# A helical minibinder against E. coli thermoresistant gluconokinase

The starting design was a 77-residue minibinder that laid its first and third helices against a helical patch of thermoresistant gluconokinase from Escherichia coli. All structures and binding effects described here came from computational prediction, and none was measured.

Target sequence: STTNHDHHIYVLMGVSGSGKSAVASEVAHQLHAAFLDGDFLHPRRNIEKMASGEPLNDDDRKPWLQALNDAAFAMQRTNKVSLIVCSALKKHYRDLLREGNPNLSFIYLKGDFDVIESRLKARKGHFFKTQMLVTQFETLQEPGADETDVLVVDIDQPLEGVVASTIEVIKKGK

Starting binder sequence: NDEELERFFDQVMDLVHRIMRGDGESIDDLEQEVATLLKMIDEFFAEGGLTPEQEENLFIAREILKTFRLILAKRRQ

Predicted starting complex, target first:
């Protein structure tokens, strides 16, 4: 079999500002896990579109999500634990990542709007960061009870606590 | 008129927190408040005398308020 059922893929999901990259980087360091920032797999045309200020649509995202699916499959062949950072805000994005990856789970870095907004620290551009966060929460389709492969980690604690909680759910979910 | 703009931005931020918390306020009342704030943005542009930073913040506030219309419409369903 090309799927190793003792190996696991965890997609850290959540809104921008939830700490996905910082948490994933530190967890990967502590567990000696493979790590991939999903943004690195955007095709060039998506990067250019985002740089122009134009939002991506679902057609733009599909080849990107397929590339992430392929990367997850490749990573689990040789790594006991693999972490991928991807906001994965809509259920059908999560479904695309699941296809053909039965050993893939999500870790949802969950925080209320007020908690995340307070962390964005008011400086120049505060309205831009607030606008981005409002849009992220409007887009988010929170995992429900029908998504039994989602592990929830509360982010209303210091970074060290979020990292410890993430490691705990990874170890417990073996 | 900088004080008036500052109070306006405080009103927008207050509304952000109220809508995003979902405090059970009347959807009709919240939609009316959004509409009132959007009208105030038009009035600020019409008066002129805005710095580039103030103009940018007003454009962003307008986008926030438009997103609230989407959020409130979803809650009504």
């Amino acid at each position: 079999s090309t799927t190793n059922h003792d190996h696991h893929i965890y997609v850290l999901m959540g809104v921008s500002g939830s700490g996905k990259s910082a948490v994933a980087s530190e967890v990967a360091h502590q567990l000696h896990a493979a790590f991939l920032d999903g943004d690195f797999l955007h095709p060039r045309r998506n990067i250019e579109k985002m740089a122009s200020g134009e939002p991506l649509n679902d057609d733009d995202r599909k080849p990107w999500l397929q590339a992430l699916n392929d990367a997850a499959f490749a990573m689990q062949r040789t790594n006991k634990v693999s972490l991928i950072v991807c906001s994965a805000l809509k259920k059908h994005y999560r479904d695309l990542l699941r296809e053909g990856n039965p050993n893939l789970s999500f870790i949802y870095l969950k925080g209320d709007f007020d908690v995340i907004e307070s962390r964005l620290k008011a400086r120049k551009g505060h309205f831009f960061k607030t606008q981005m966060l409002v849009t992220q929460f409007e887009t988010l389709q929170e995992p429900g009870a029908d998504e039994t492969d989602v592990l929830v980690v509360d982010i209303d604690q210091p970074l060290e606590g979020v990292v410890a909680s993430t490691i705990e759910v990874i170890k417990k979910g073996k | 008129n900088d004080e008036e703009l500052e109070r306006f931005f405080d009103q927008v931020m207050d509304l952000v927190h109220r809508i995003m918390r979902g405090d059970g306020e009347s959807i009709d009342d919240l939609e009316q408040e959004v509409a009132t704030l959007l009208k105030m943005i038009d009035e600020f542009f019409a008066e002129g005398g805005l710095t580039p930073e103030q103009e940018e913040n007003l454009f962003i506030a307008r986008e926030i308020l438009k997103t609230f219309r989407l959020i409130l419409a979803k809650r009504r369903q």

On binder helix 1, Phe9, Met13, Val16 and Met20 formed a hydrophobic ridge that ran from the target's His126 and Phe127, past Thr130, to Phe113, Val134 and Phe137. Beside it, the binder's His17 and Arg21 made polar contacts with target Asp114. Helix 3 stretched from Asn57 and Ile60, both against target Phe127, to Lys74, which formed a salt bridge with target Glu138. Each variant carried one edit to the incumbent, the best design up to that point.

## Around target Phe127 and Gln131

The F9I variant was predicted to bind more weakly than the starting design. Binder Phe9 had rested against target Phe127, whereas with isoleucine the complex could not be modelled with confidence. Isoleucine is also hydrophobic, so the reach and flat face of the ring probably mattered. Phe9 stayed.

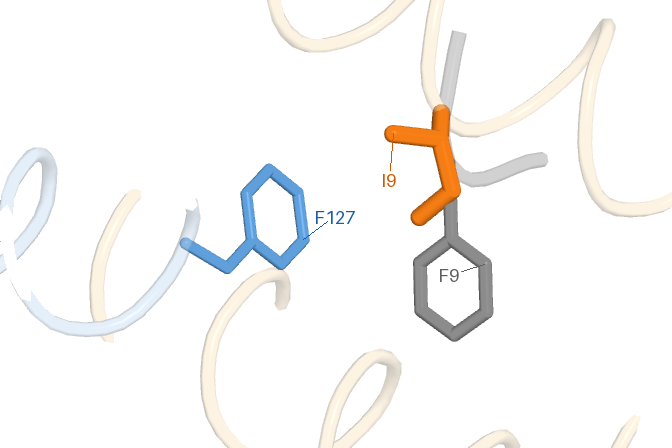
The F9I edit beside target Phe127, with the old side chain in gray, the new one in orange and the target residue in blue. These views use one predicted model apiece and draw its polar contacts as dashes; the text goes by what most predictions agree on, which may be fewer bonds.

With E63K, the binder's predicted affinity climbed. Lys63 lay against target Gln131 just as Glu63 had, and binder Met13 lost its contact with target His126, so the contacts did not explain the gain. A positive charge may have better suited a site that included the acidic target residue Glu138. This variant became the incumbent.

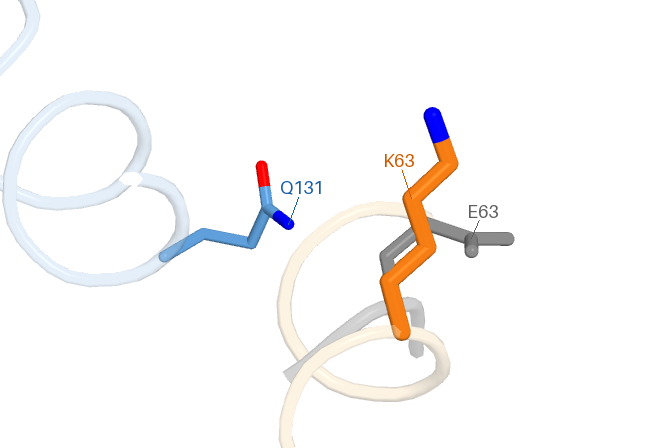
The E63K edit beside target Gln131.

Applied to the new incumbent, I64R was predicted to be neutral for binding. Binder Ile64 had leaned on target Gln131. Arginine hydrogen-bonded to that residue's side chain and backbone and to target Thr135, touched Val134 and formed a salt bridge with Glu138. Meanwhile, binder His17 traded target Asp114 and Glu117 for Phe113, and binder Thr67 left target Val134. Those losses, along with the cost of stripping water from a charged group, may have cancelled the new bonds. Ile64 was retained.

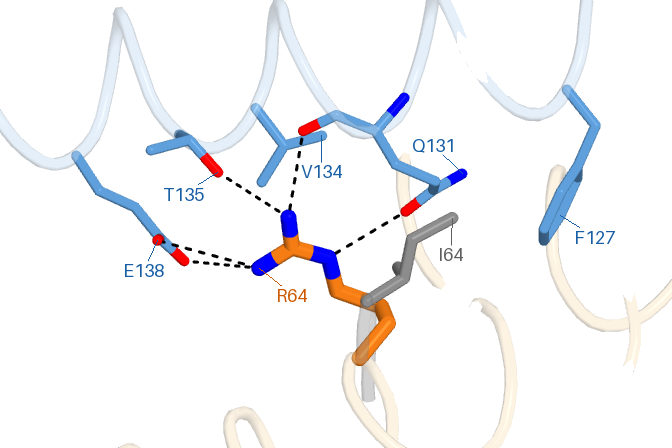
The I64R edit among target Phe127, Gln131, Val134, Thr135 and Glu138.

## Helix 2 and the ridge of helix 1

For the D28S variant, computed binding was on par with the incumbent's. Neither aspartate nor serine at this helix 2 position kept in contact with the target. A salt bridge appeared elsewhere, between binder Glu6 and target Arg123, but it brought no evident benefit and the edit was dropped.

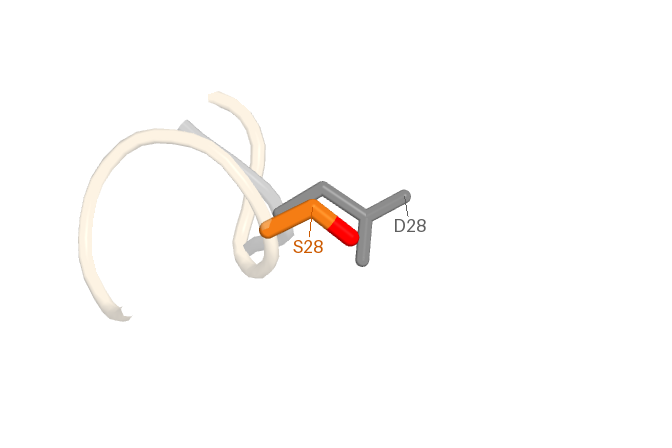
The D28S edit, with no target residue near enough to draw.

When V16F was made, predicted affinity fell sharply. Binder Val16 had nestled against target Phe113 and Thr130, and the phenylalanine variant had no reliable placement on the target. A space that fitted valine probably could not take a bulky ring, however well its hydrophobic character matched. Val16 stayed.

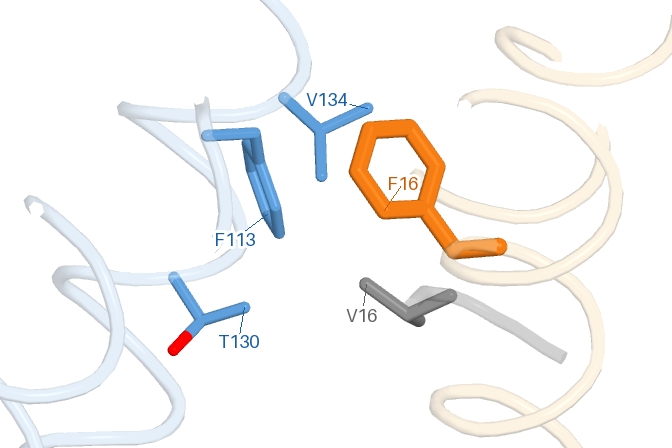
The V16F edit among target Phe113, Thr130 and Val134.

M13S was predicted to be highly detrimental to binding. Binder Met13 had spanned target Phe127 and Thr130, but serine left the bound arrangement uncertain. A short, polar side chain likely left a gap where the long, flexible methionine had covered nonpolar surface. The incumbent kept Met13.

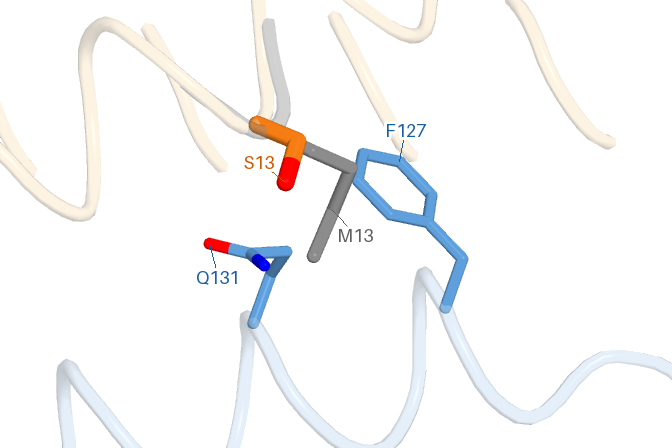
The M13S edit near target Phe127 and Gln131, with the old binder laid onto the new pose.

## Helix 3 beside target Glu138

The T67V variant's modelled binding was weaker than the incumbent's. Valine touched target Val134 and Glu138, as threonine had, while binder Met13 regained target His126 and binder His17 stopped packing against target Glu117. The edit replaced a hydroxyl with a methyl of similar size, which suggested that some polarity suited this spot beside a carboxylate. Thr67 remained.

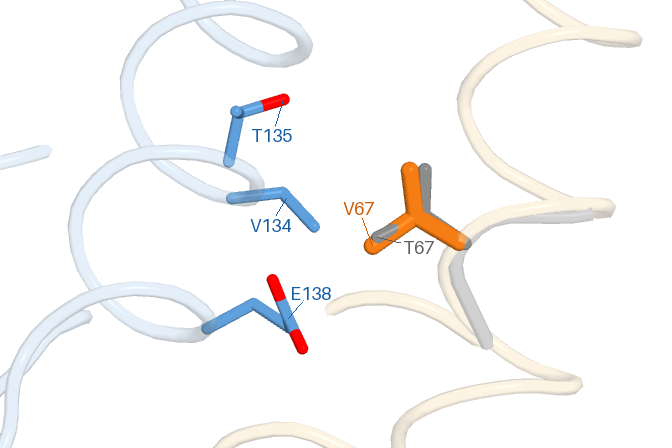
The T67V edit near target Val134, Thr135 and Glu138.

With L70K, predicted affinity rose steeply. Binder Leu70 had only grazed target Glu138, whereas lysine settled against it. No salt bridge was seen for Lys70, but closer packing and a positive charge near the acid plausibly accounted for the gain, which came even though binder His17 lost its hydrogen bond to target Asp114. The incumbent now carried E63K and L70K.

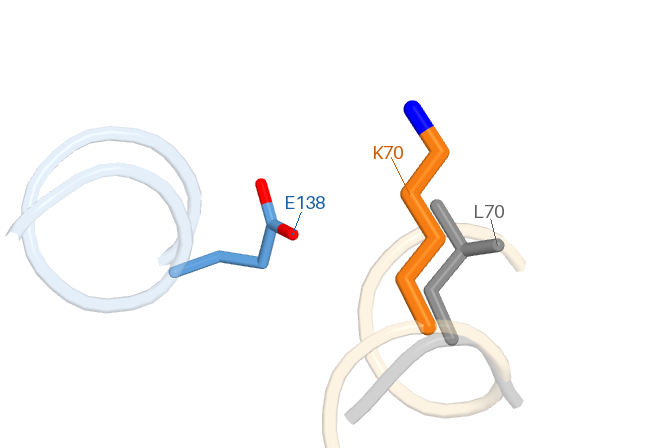
The L70K edit beside target Glu138.

## Away from the contact face

Applied to this incumbent, F8H was predicted to be strongly detrimental to binding. Neither side chain made lasting contact with the target, yet the ridge loosened: binder Val16 lost target Thr130, and binder Met20 lost target Val134. Binder His17 also switched its hydrogen bond from target Glu117 to Asp114. Phe8 may have helped hold helix 1 in position in a way that the smaller, more polar histidine could not. The edit was discarded.

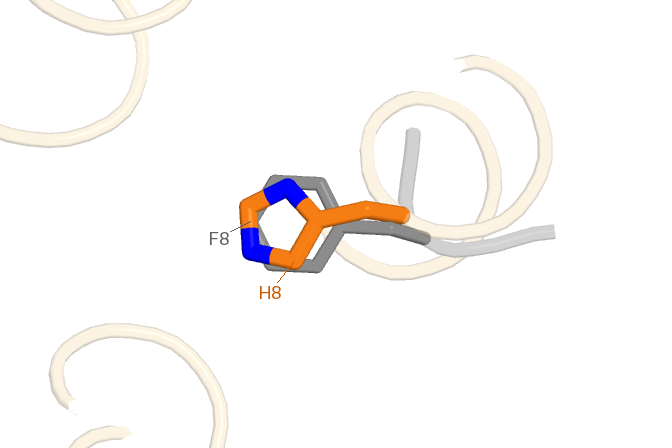
The F8H edit, with no target residue close enough to show.

The L30Q variant was predicted to bind about as well as the incumbent. This helix 2 position had no steady partner on the target before or after the edit. Binder Glu56 gained a salt bridge to target Lys124 while binder His17 lost its hydrogen bond to target Glu117, perhaps an even trade. Leu30 stayed.

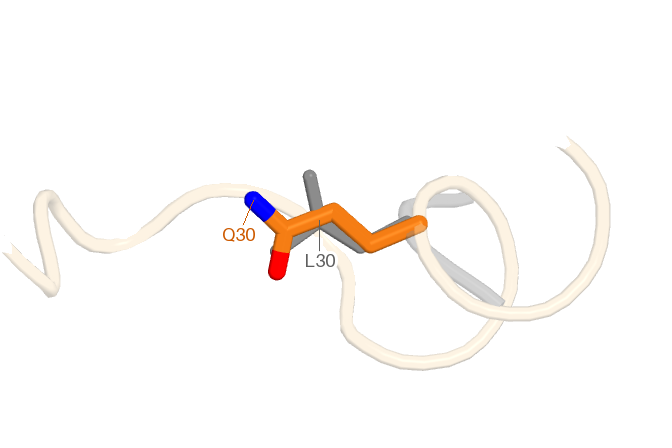
The L30Q edit, with no target residue within drawing range.

## Along the face of helix 3

Where F68L was made, computed affinity increased. Binder Phe68 had pressed against target Val134, which leucine only brushed, and binder Met20 lost its contact with the same valine. These reduced contacts did not explain the improvement, although a smaller side chain might have let the helices settle more comfortably. F68L joined E63K and L70K in the incumbent.

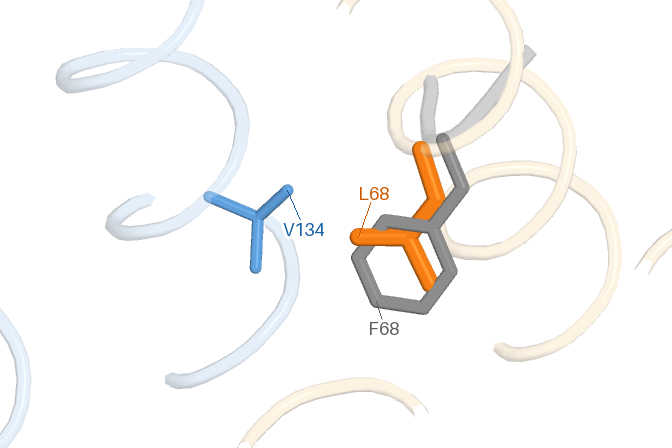
The F68L edit beside target Val134.

A61S was predicted to be neutral for binding. Binder Ala61 had made no regular contact with the target, and serine just reached the target's Phe127. Binder Met13 picked up target His126, while binder Ile64 lost a contact it had by then formed with target Thr130. A small hydroxyl at the margin apparently added little, and Ala61 was kept.

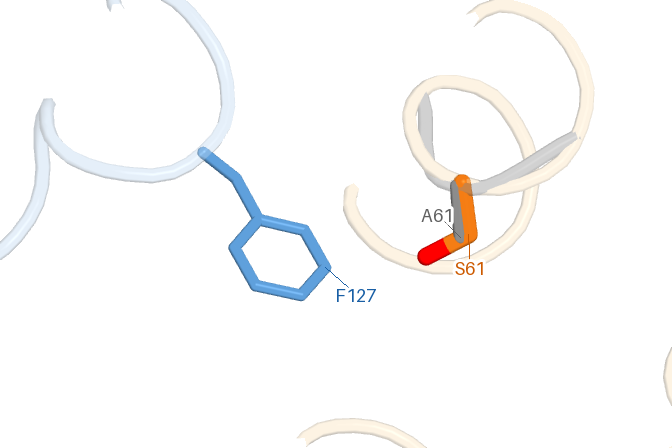
The A61S edit near target Phe127.

For the N57Q variant, modelled binding roughly matched the incumbent's. Binder Asn57 had lain against target Phe127, which the longer glutamine scarcely met. Binder Val12 and Ile64 both gained contact with that ring, possibly compensating, although Ile64 left target Thr130 and binder His17 no longer packed against target Glu117. The edit was not carried forward.

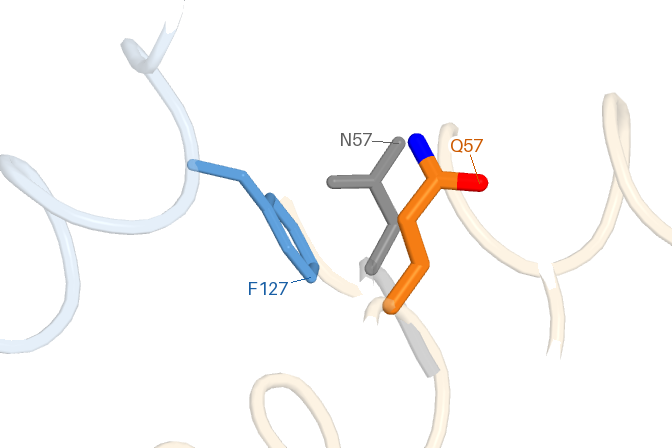
The N57Q edit beside target Phe127.

## The Glu138 edge and helix 2

With K70R, predicted affinity declined. Binder Lys70 had packed against target Glu138, and arginine formed a salt bridge with it, while binder Met13 gained target His126. The contacts alone did not account for the decline. Both side chains are positive, so lysine's advantage may have lain in its slimmer tip, and it was retained.

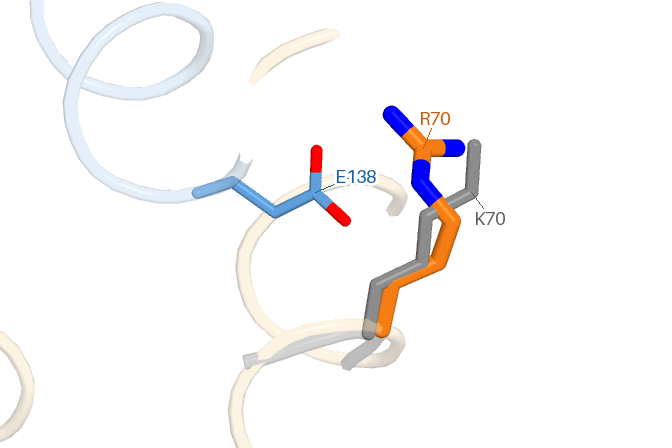
The K70R edit beside target Glu138.

Applied again, now to an incumbent containing F68L, L30Q was predicted to be neutral. Neither leucine nor glutamine engaged the target steadily, and this time no contacts shifted elsewhere. The incumbent was unchanged.

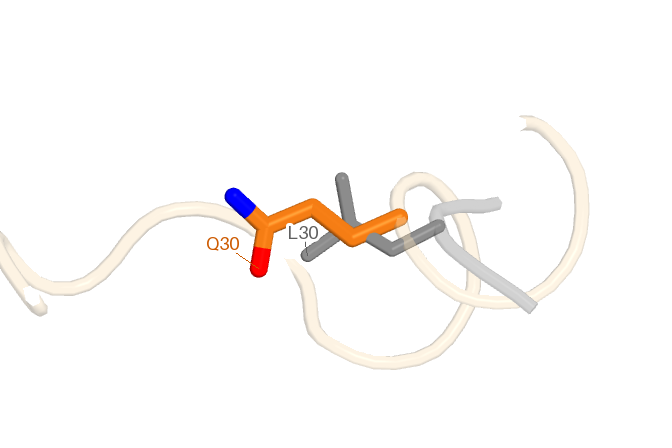
The L30Q edit, again with no target residue near enough to draw.

## The whole interface

The best design combined E63K, L70K and F68L, all on helix 3. Its interface was modelled with confidence, and it was predicted to bind far better than the starting design.

Final binder sequence: NDEELERFFDQVMDLVHRIMRGDGESIDDLEQEVATLLKMIDEFFAEGGLTPEQEENLFIARKILKTLRKILAKRRQ

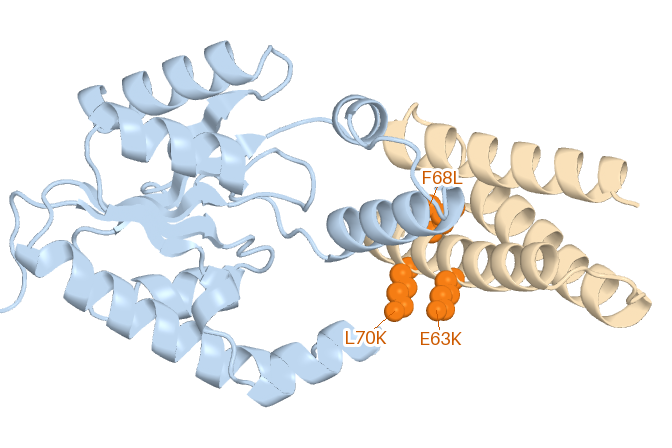
The final complex, with the target in pale blue, the binder in pale orange and the side chains that differ from the start as orange spheres.

The predictions favored a closely fitted hydrophobic ridge on binder helix 1: aromatic Phe9 against target Phe127, long Met13 across Phe127 and Thr130, and compact Val16 against Phe113 and Thr130. Binder Met20 and Ile60 covered more of the target's aromatic surface, while Ile71 and Lys74 met target Glu138, though none of these four was edited. On helix 3, the predictions favored lysine at positions 63 and 70, threonine over valine at 67, and leucine over phenylalanine at 68. Lys63 had no steady target contact in the final complex, so any benefit there was presumably indirect.

The edits to avoid, by these predictions, were removing the ring at binder position 9, placing a small polar residue at 13, adding bulk at 16, putting histidine in place of Phe8, and exchanging Lys70 for arginine. Positions 28, 30, 57, 61 and 64 tolerated the edits tried without gain. Extra polar bonds were a poor guide by themselves, since arginine at either 64 or 70 formed a salt bridge with target Glu138 and neither improved predicted binding.